# A nanobody against an Asgard PqqD family protein

The surface this nanobody covers on its target, a PqqD family protein from the Asgard group, is largely helical. Hydrophobic side chains on the helices are flanked by a positively charged loop and a short stretch of strand.

Target sequence: MDLDVRPIHSGQRVGLELSRRQIVLKNEEGDTKEVAPLVYVVWRKCNSENTVNDLIEYCVDRTRKSKEFISGIVFDILKDLKNTGFLEY

Starting nanobody, numbered sequentially rather than by an antibody scheme: QVKLEESGGGLVQAGGSLRLSCAASGSTSKLSSVGWFRQAPGKEREFVADIDSKRGNTYYADSVKGRFTIYRDNYKNTVYLQMNSLKPEDTAVYYCNAFDVYNLIHYWGQGTQVTVSS

Here is the predicted structure of the unmutated complex.
Amino acid sequence: MDLDVRPIHSGQRVGLELSRRQIVLKNEEGDTKEVAPLVYVVWRKCNSENTVNDLIEYCVDRTRKSKEFISGIVFDILKDLKNTGFLEY
Amino acid sequence: QVKLEESGGGLVQAGGSLRLSCAASGSTSKLSSVGWFRQAPGKEREFVADIDSKRGNTYYADSVKGRFTIYRDNYKNTVYLQMNSLKPEDTAVYYCNAFDVYNLIHYWGQGTQVTVSS
């Protein structure tokens, strides 16, 4: 994945599922998706101004885990959000 | 829901070796990684080593690369940290950490003291 790409999210937050700690997103096709807290944070920060590297560094700071581990997690999140219609890059 | 039990700490001379163990129990299926942090007196807790659950990839802090090896025994649901060529600056309380990355949940063991004398 190119670290200099600036992803942009699509859809909007439409609710919370507090018992499972999930955020509910809805895309332009009307699909809904429950996402975990880290997925929501990444999605929200995909605002065309943050590079993939910026997203990784933010997540490293939040989790205190290695950049290499977090890079893999962020890549998986970005792929899933794109494949389900919540992100472009 | 996740319980971590550490063992293997102690006193060792510089140049020596120790093996730490972390046995995990409870709801472990959501864990993204298990690893080790350490905290020396007067310092902040720092990352040491990690092994991810998906592919078994390992990650190390620069200060321990080549000296420490993390590995997993899936039959025992236990993660080990083999610490070789120990130095006085490795003296710290070592904490097992299990992490659910998607929910941003860290689970911690009680800590085990490692003391390296010169």

At the start, the binder's CDR3 loop reaches target residues L38, V39, I73 and I77, while binder residues S33, D50 and N97 gather around the target's K65. Every structure and binding outcome here is a computational estimate, and none has been measured. Each variant makes one edit to the running best and is compared with it.

## CDR3 against the helices and strand

What does V101L do in the binder's CDR3?

Prediction: The modelled interaction gets much weaker. V101 rests against target residues F69 and I73, whereas the leucine variant has no reliable modelled placement. The longer side chain may not fit, and valine stays.

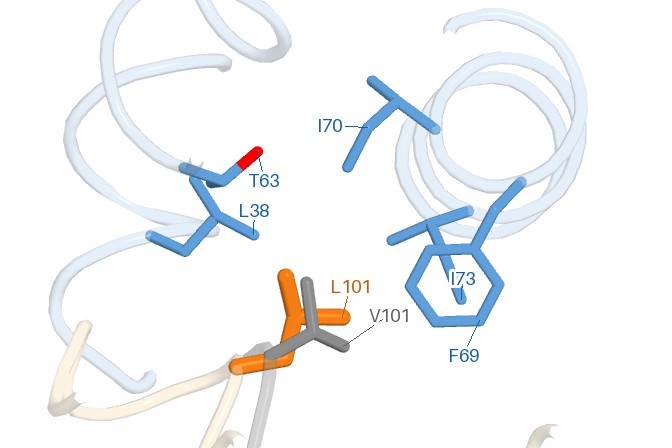
V101L near target L38, F69 and I73, with the old side chain gray, the new one orange and target residues blue. Dashes in these pictures mark polar contacts in a single prediction; the text goes by what most predictions agree on, which may be fewer bonds.

How does N103Y, further along the loop, fare?

Prediction: The edit is computed to be favorable and joins the running best. N103 hydrogen-bonds through its backbone to target R21. Tyrosine lies against target R21, A36 and P37, and hydrogen-bonds to Q22 and the backbone of R20. This broader footprint apparently outweighs a lost contact between binder L104 and target L38.

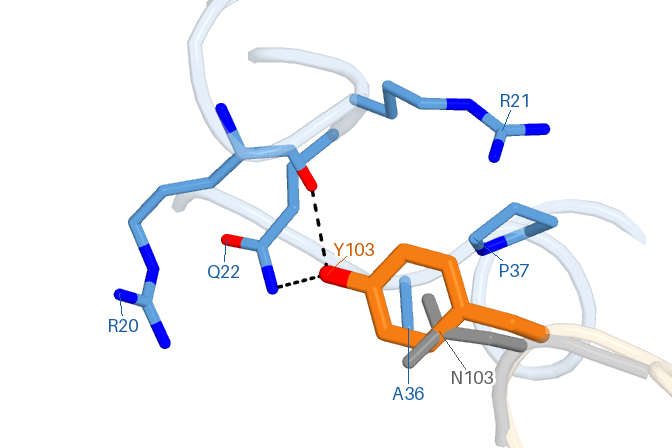
N103Y beside target R20, R21, Q22, A36 and P37.

What happens when Y102R puts a charge next door?

Prediction: The effect is strongly negative in the model, so tyrosine stays. Y102 touches target V39, I73 and I77 and shares a backbone hydrogen bond with L38. Arginine yields no dependable pose, plausibly because its charge suits this hydrophobic patch poorly.

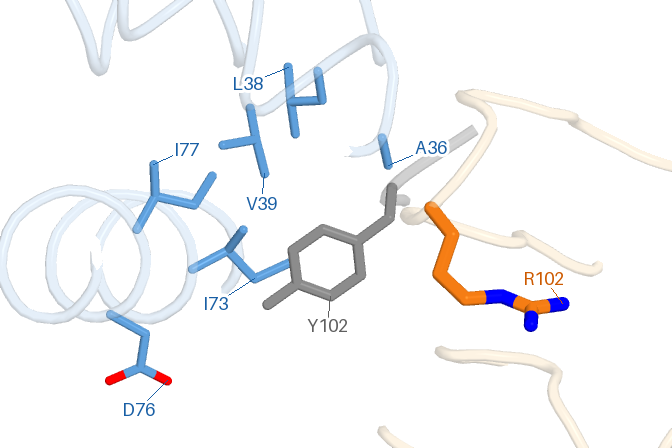
Y102R among target L38, V39, I73, D76 and I77.

And Y102F, which removes only the hydroxyl?

Prediction: Predicted affinity falls, and the edit is dropped. Phenylalanine keeps tyrosine's packing and backbone bond, but a salt bridge between binder K54 and target D76 disappears. The hydroxyl may help organize that neighborhood indirectly.

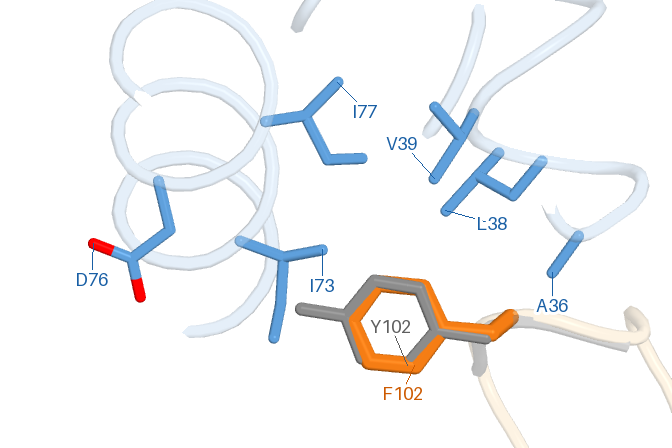
Y102F with target V39, I73, D76 and I77.

## CDR1 and the CDR3 contacts

What does K30R change in CDR1?

Prediction: The swap is predicted to be tolerated, with essentially no change. Neither positively charged side chain holds a steady contact with the target, and the running best keeps lysine.

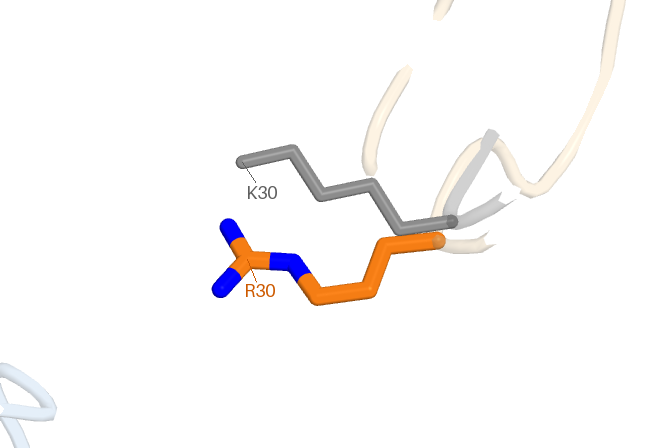
K30R, with no target residue close enough to draw.

How does the smaller side chain of Y103S perform?

Prediction: Expected affinity falls sharply, so Y103 remains. Serine makes just a backbone hydrogen bond to target R21, as asparagine did. It seems too short to replace the ring's packing or the bonds to target R20 and Q22.

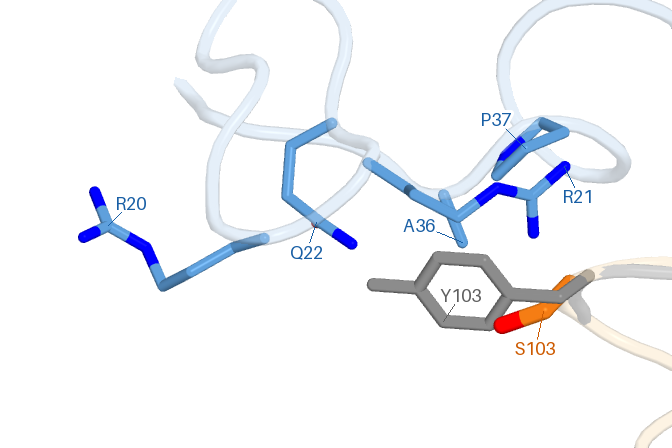
Y103S near target R20, R21, Q22 and P37.

What about a neutral, polar side chain, with Y102Q?

Prediction: This edit is computed to be highly unfavorable and is discarded. The model cannot place the variant with confidence. Glutamine's amide is probably a poor substitute for a ring against target V39, I73 and I77.

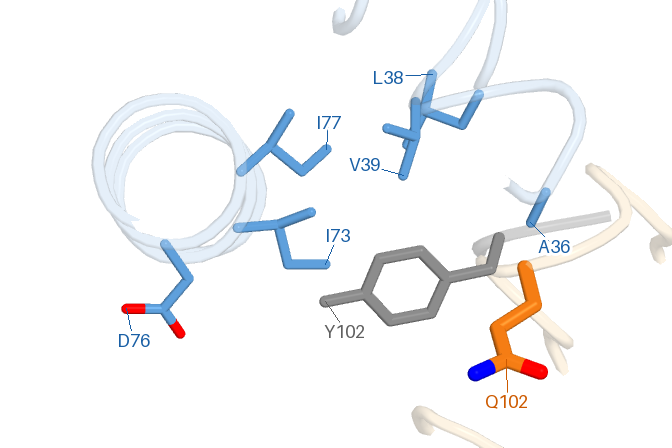
Y102Q facing target L38, V39, I73 and I77.

Back in CDR1, what follows from V34M?

Prediction: The modelled interaction gets stronger, and V34M is carried forward with N103Y. Neither valine nor methionine touches the target consistently, so contacts do not explain the gain. A change in the nanobody's internal packing is one possibility.

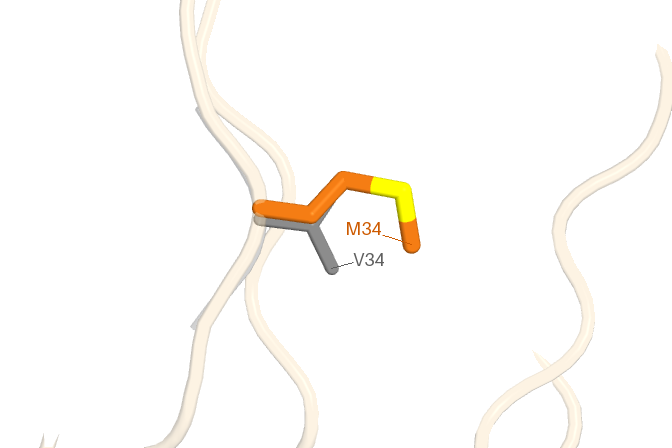
V34M, with no target residue near enough to show.

## Aromatic contacts in CDR2 and CDR3

What does the larger ring of Y103W do?

Prediction: It is predicted to be very damaging, and tyrosine stays. Tryptophan lies against target R21, Q22, A36 and P37 but lacks the hydrogen bonds to R20 and Q22. Covering this surface appears insufficient without the right polar group.

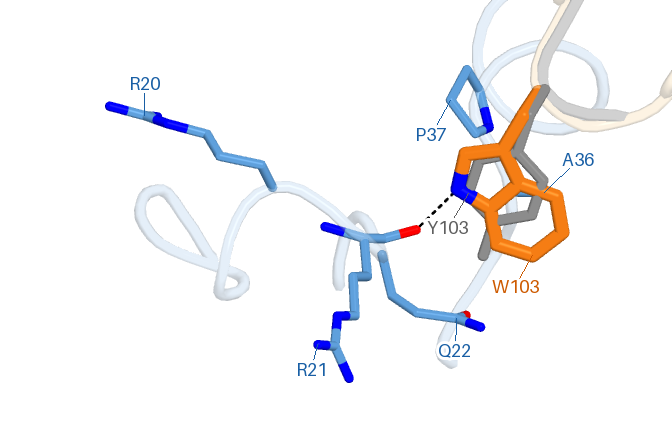
Y103W alongside target R20, R21, Q22, A36 and P37.

How does CDR2 respond to Y59F?

Prediction: The predicted effect is strongly negative, so Y59 is retained. Both rings contact target S66, E68 and F69. The hydroxyl seems to matter, although these contacts do not reveal why.

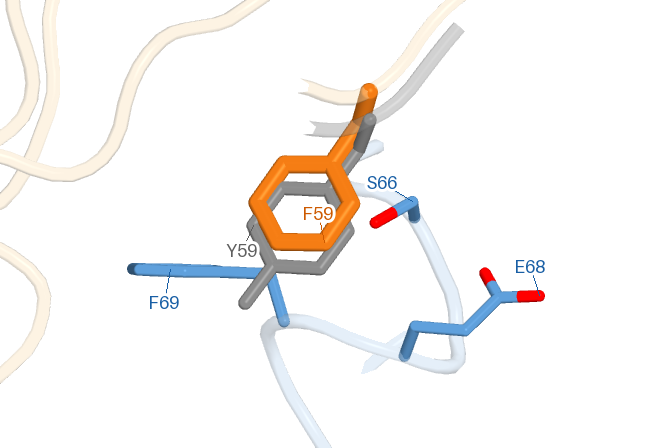
Y59F next to target S66, E68 and F69.

## Along the CDR3 loop

What comes of making position 101 polar with V101Q?

Prediction: Computed affinity drops steeply, and the edit is left behind. Valine's fit against target F69 and I73 gives way to an uncertain pose. Since hydrophobic leucine also fares badly, valine's compact, branched shape may matter more than hydrophobicity alone.

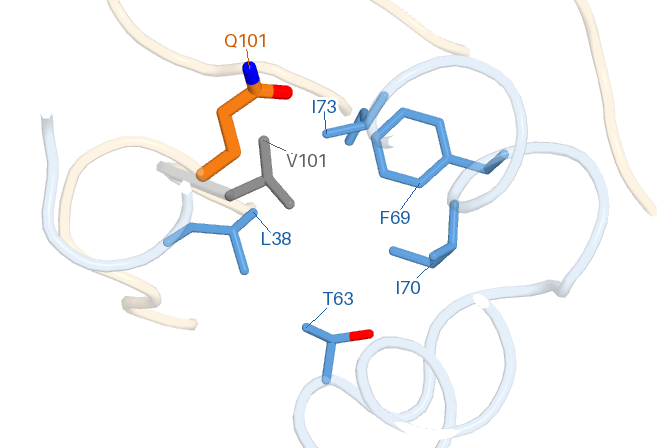
V101Q near target L38, T63, F69 and I73.

What does Y103S do now that the binder carries M34?

Prediction: The modelled interaction again gets much weaker, and Y103 stays. Serine gives up tyrosine's hydrogen bonds and only grazes target P37. Elsewhere, binder L104 regains target L38, while binder F99 loses touch with target F69.

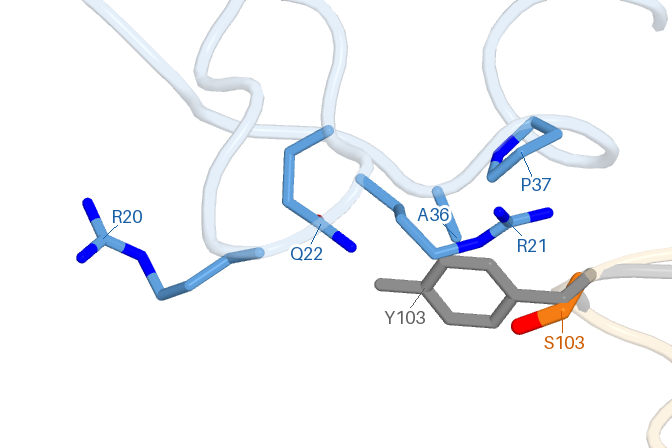
Y103S with target R21, Q22, A36 and P37.

How does a small hydrophobic residue fare in Y102V?

Prediction: The edit is computed to be very unfavorable and is not kept. No trustworthy pose emerges. Valine may be too short to span target V39, I73 and I77 as tyrosine does.

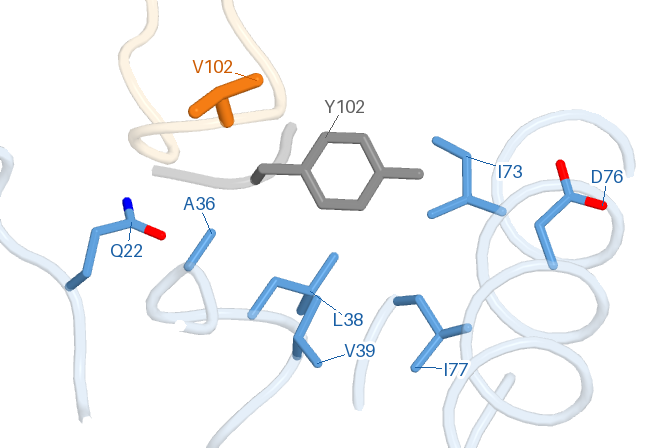
Y102V amid target A36, L38, V39, I73 and I77.

And the long, flexible side chain of Y102M?

Prediction: Predicted affinity falls a long way, so Y102 remains. Methionine preserves the backbone bond to target L38, and binder L104 gains contact with that residue. However, methionine touches target A36 instead of V39, I73 and I77, suggesting that the backbone bond cannot make up for leaving this patch.

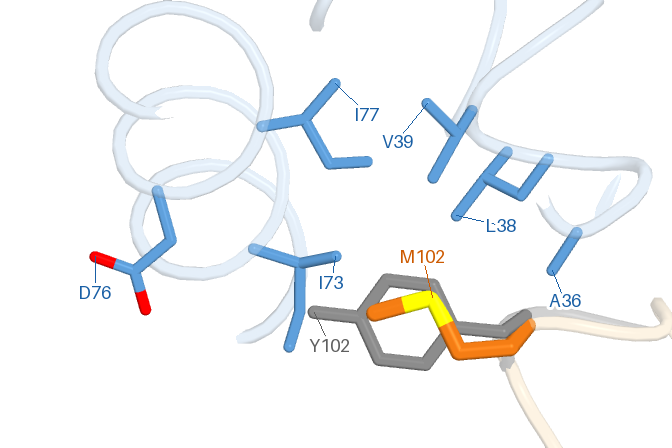
Y102M beside target A36, L38, V39, I73 and I77.

What does the branched side chain of Y103I bring?

Prediction: The change is expected to be severely damaging and is set aside. The model finds no convincing arrangement for the complex. Isoleucine has neither tyrosine's flat ring for target R21, A36 and P37 nor its hydrogen-bonding hydroxyl, which may explain the loss.

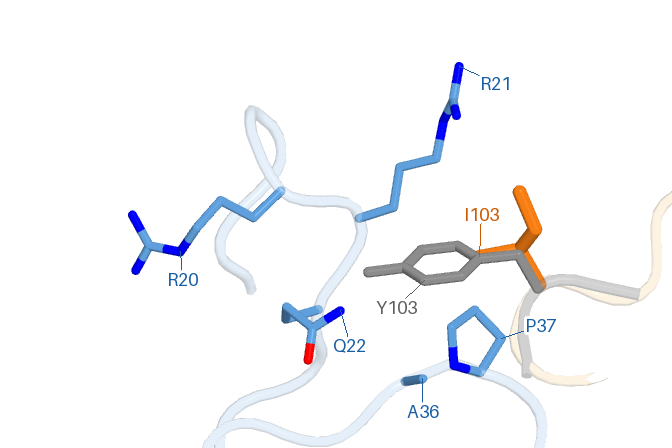
Y103I near target R20, R21, Q22, A36 and P37.

What happens when F99L trades a ring for an aliphatic side chain?

Prediction: The edit is predicted to be advantageous and enters the running best. Leucine keeps the contacts with target T63 and K65, though both it and binder V101 lose target F69. Meanwhile, binder F37 picks up target R64, and binder L104 picks up target L38. The smaller residue may let the surfaces settle together differently.

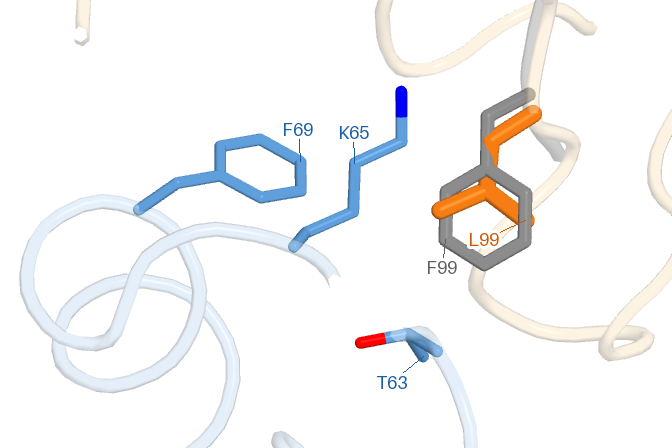
F99L with target T63, K65 and F69.

## What this target wants from a binder

The overall best design combines V34M, F99L and N103Y, and its modelled interaction is much stronger than that of the starting nanobody.

Final sequence: QVKLEESGGGLVQAGGSLRLSCAASGSTSKLSSMGWFRQAPGKEREFVADIDSKRGNTYYADSVKGRFTIYRDNYKNTVYLQMNSLKPEDTAVYYCNALDVYYLIHYWGQGTQVTVSS

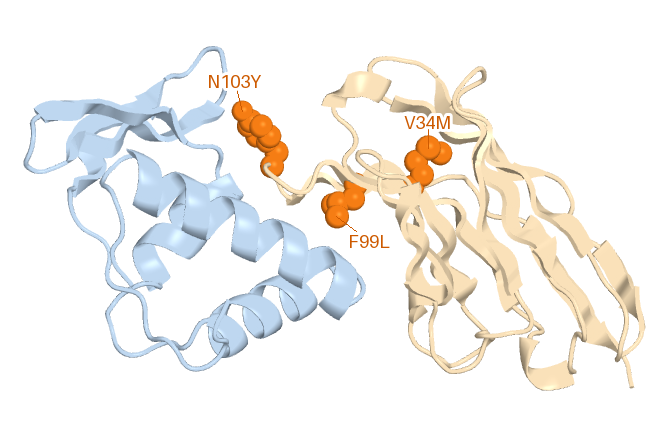
The whole final complex, with the target pale blue, the binder pale orange and the side chains changed by V34M, F99L and N103Y as orange spheres.

The predictions favor a CDR3 built around V101, Y102 and Y103. Position 101 suits a compact valine against target I73. Position 102 suits tyrosine, covering target V39, I73 and I77 while its backbone bonds to L38. Position 103 also calls for tyrosine, which combines packing against target R21, A36 and P37 with hydrogen bonds to R20 and Q22.

Elsewhere on the binder, the predictions prefer leucine to phenylalanine at 99, tyrosine to phenylalanine at 59, and methionine to valine at 34, despite that position's lack of steady target contact. Binder S33 and N97 keep their hydrogen bonds to target K65, and binder D50 keeps its salt bridge to it, though no variant tests their importance.

The changes to avoid, by these predictions, are lengthening the side chain at binder position 101 and replacing the tyrosines at 59, 102 or 103. Even another aromatic ring that touches much the same target residues is computed to be unfavorable at each of those tyrosines.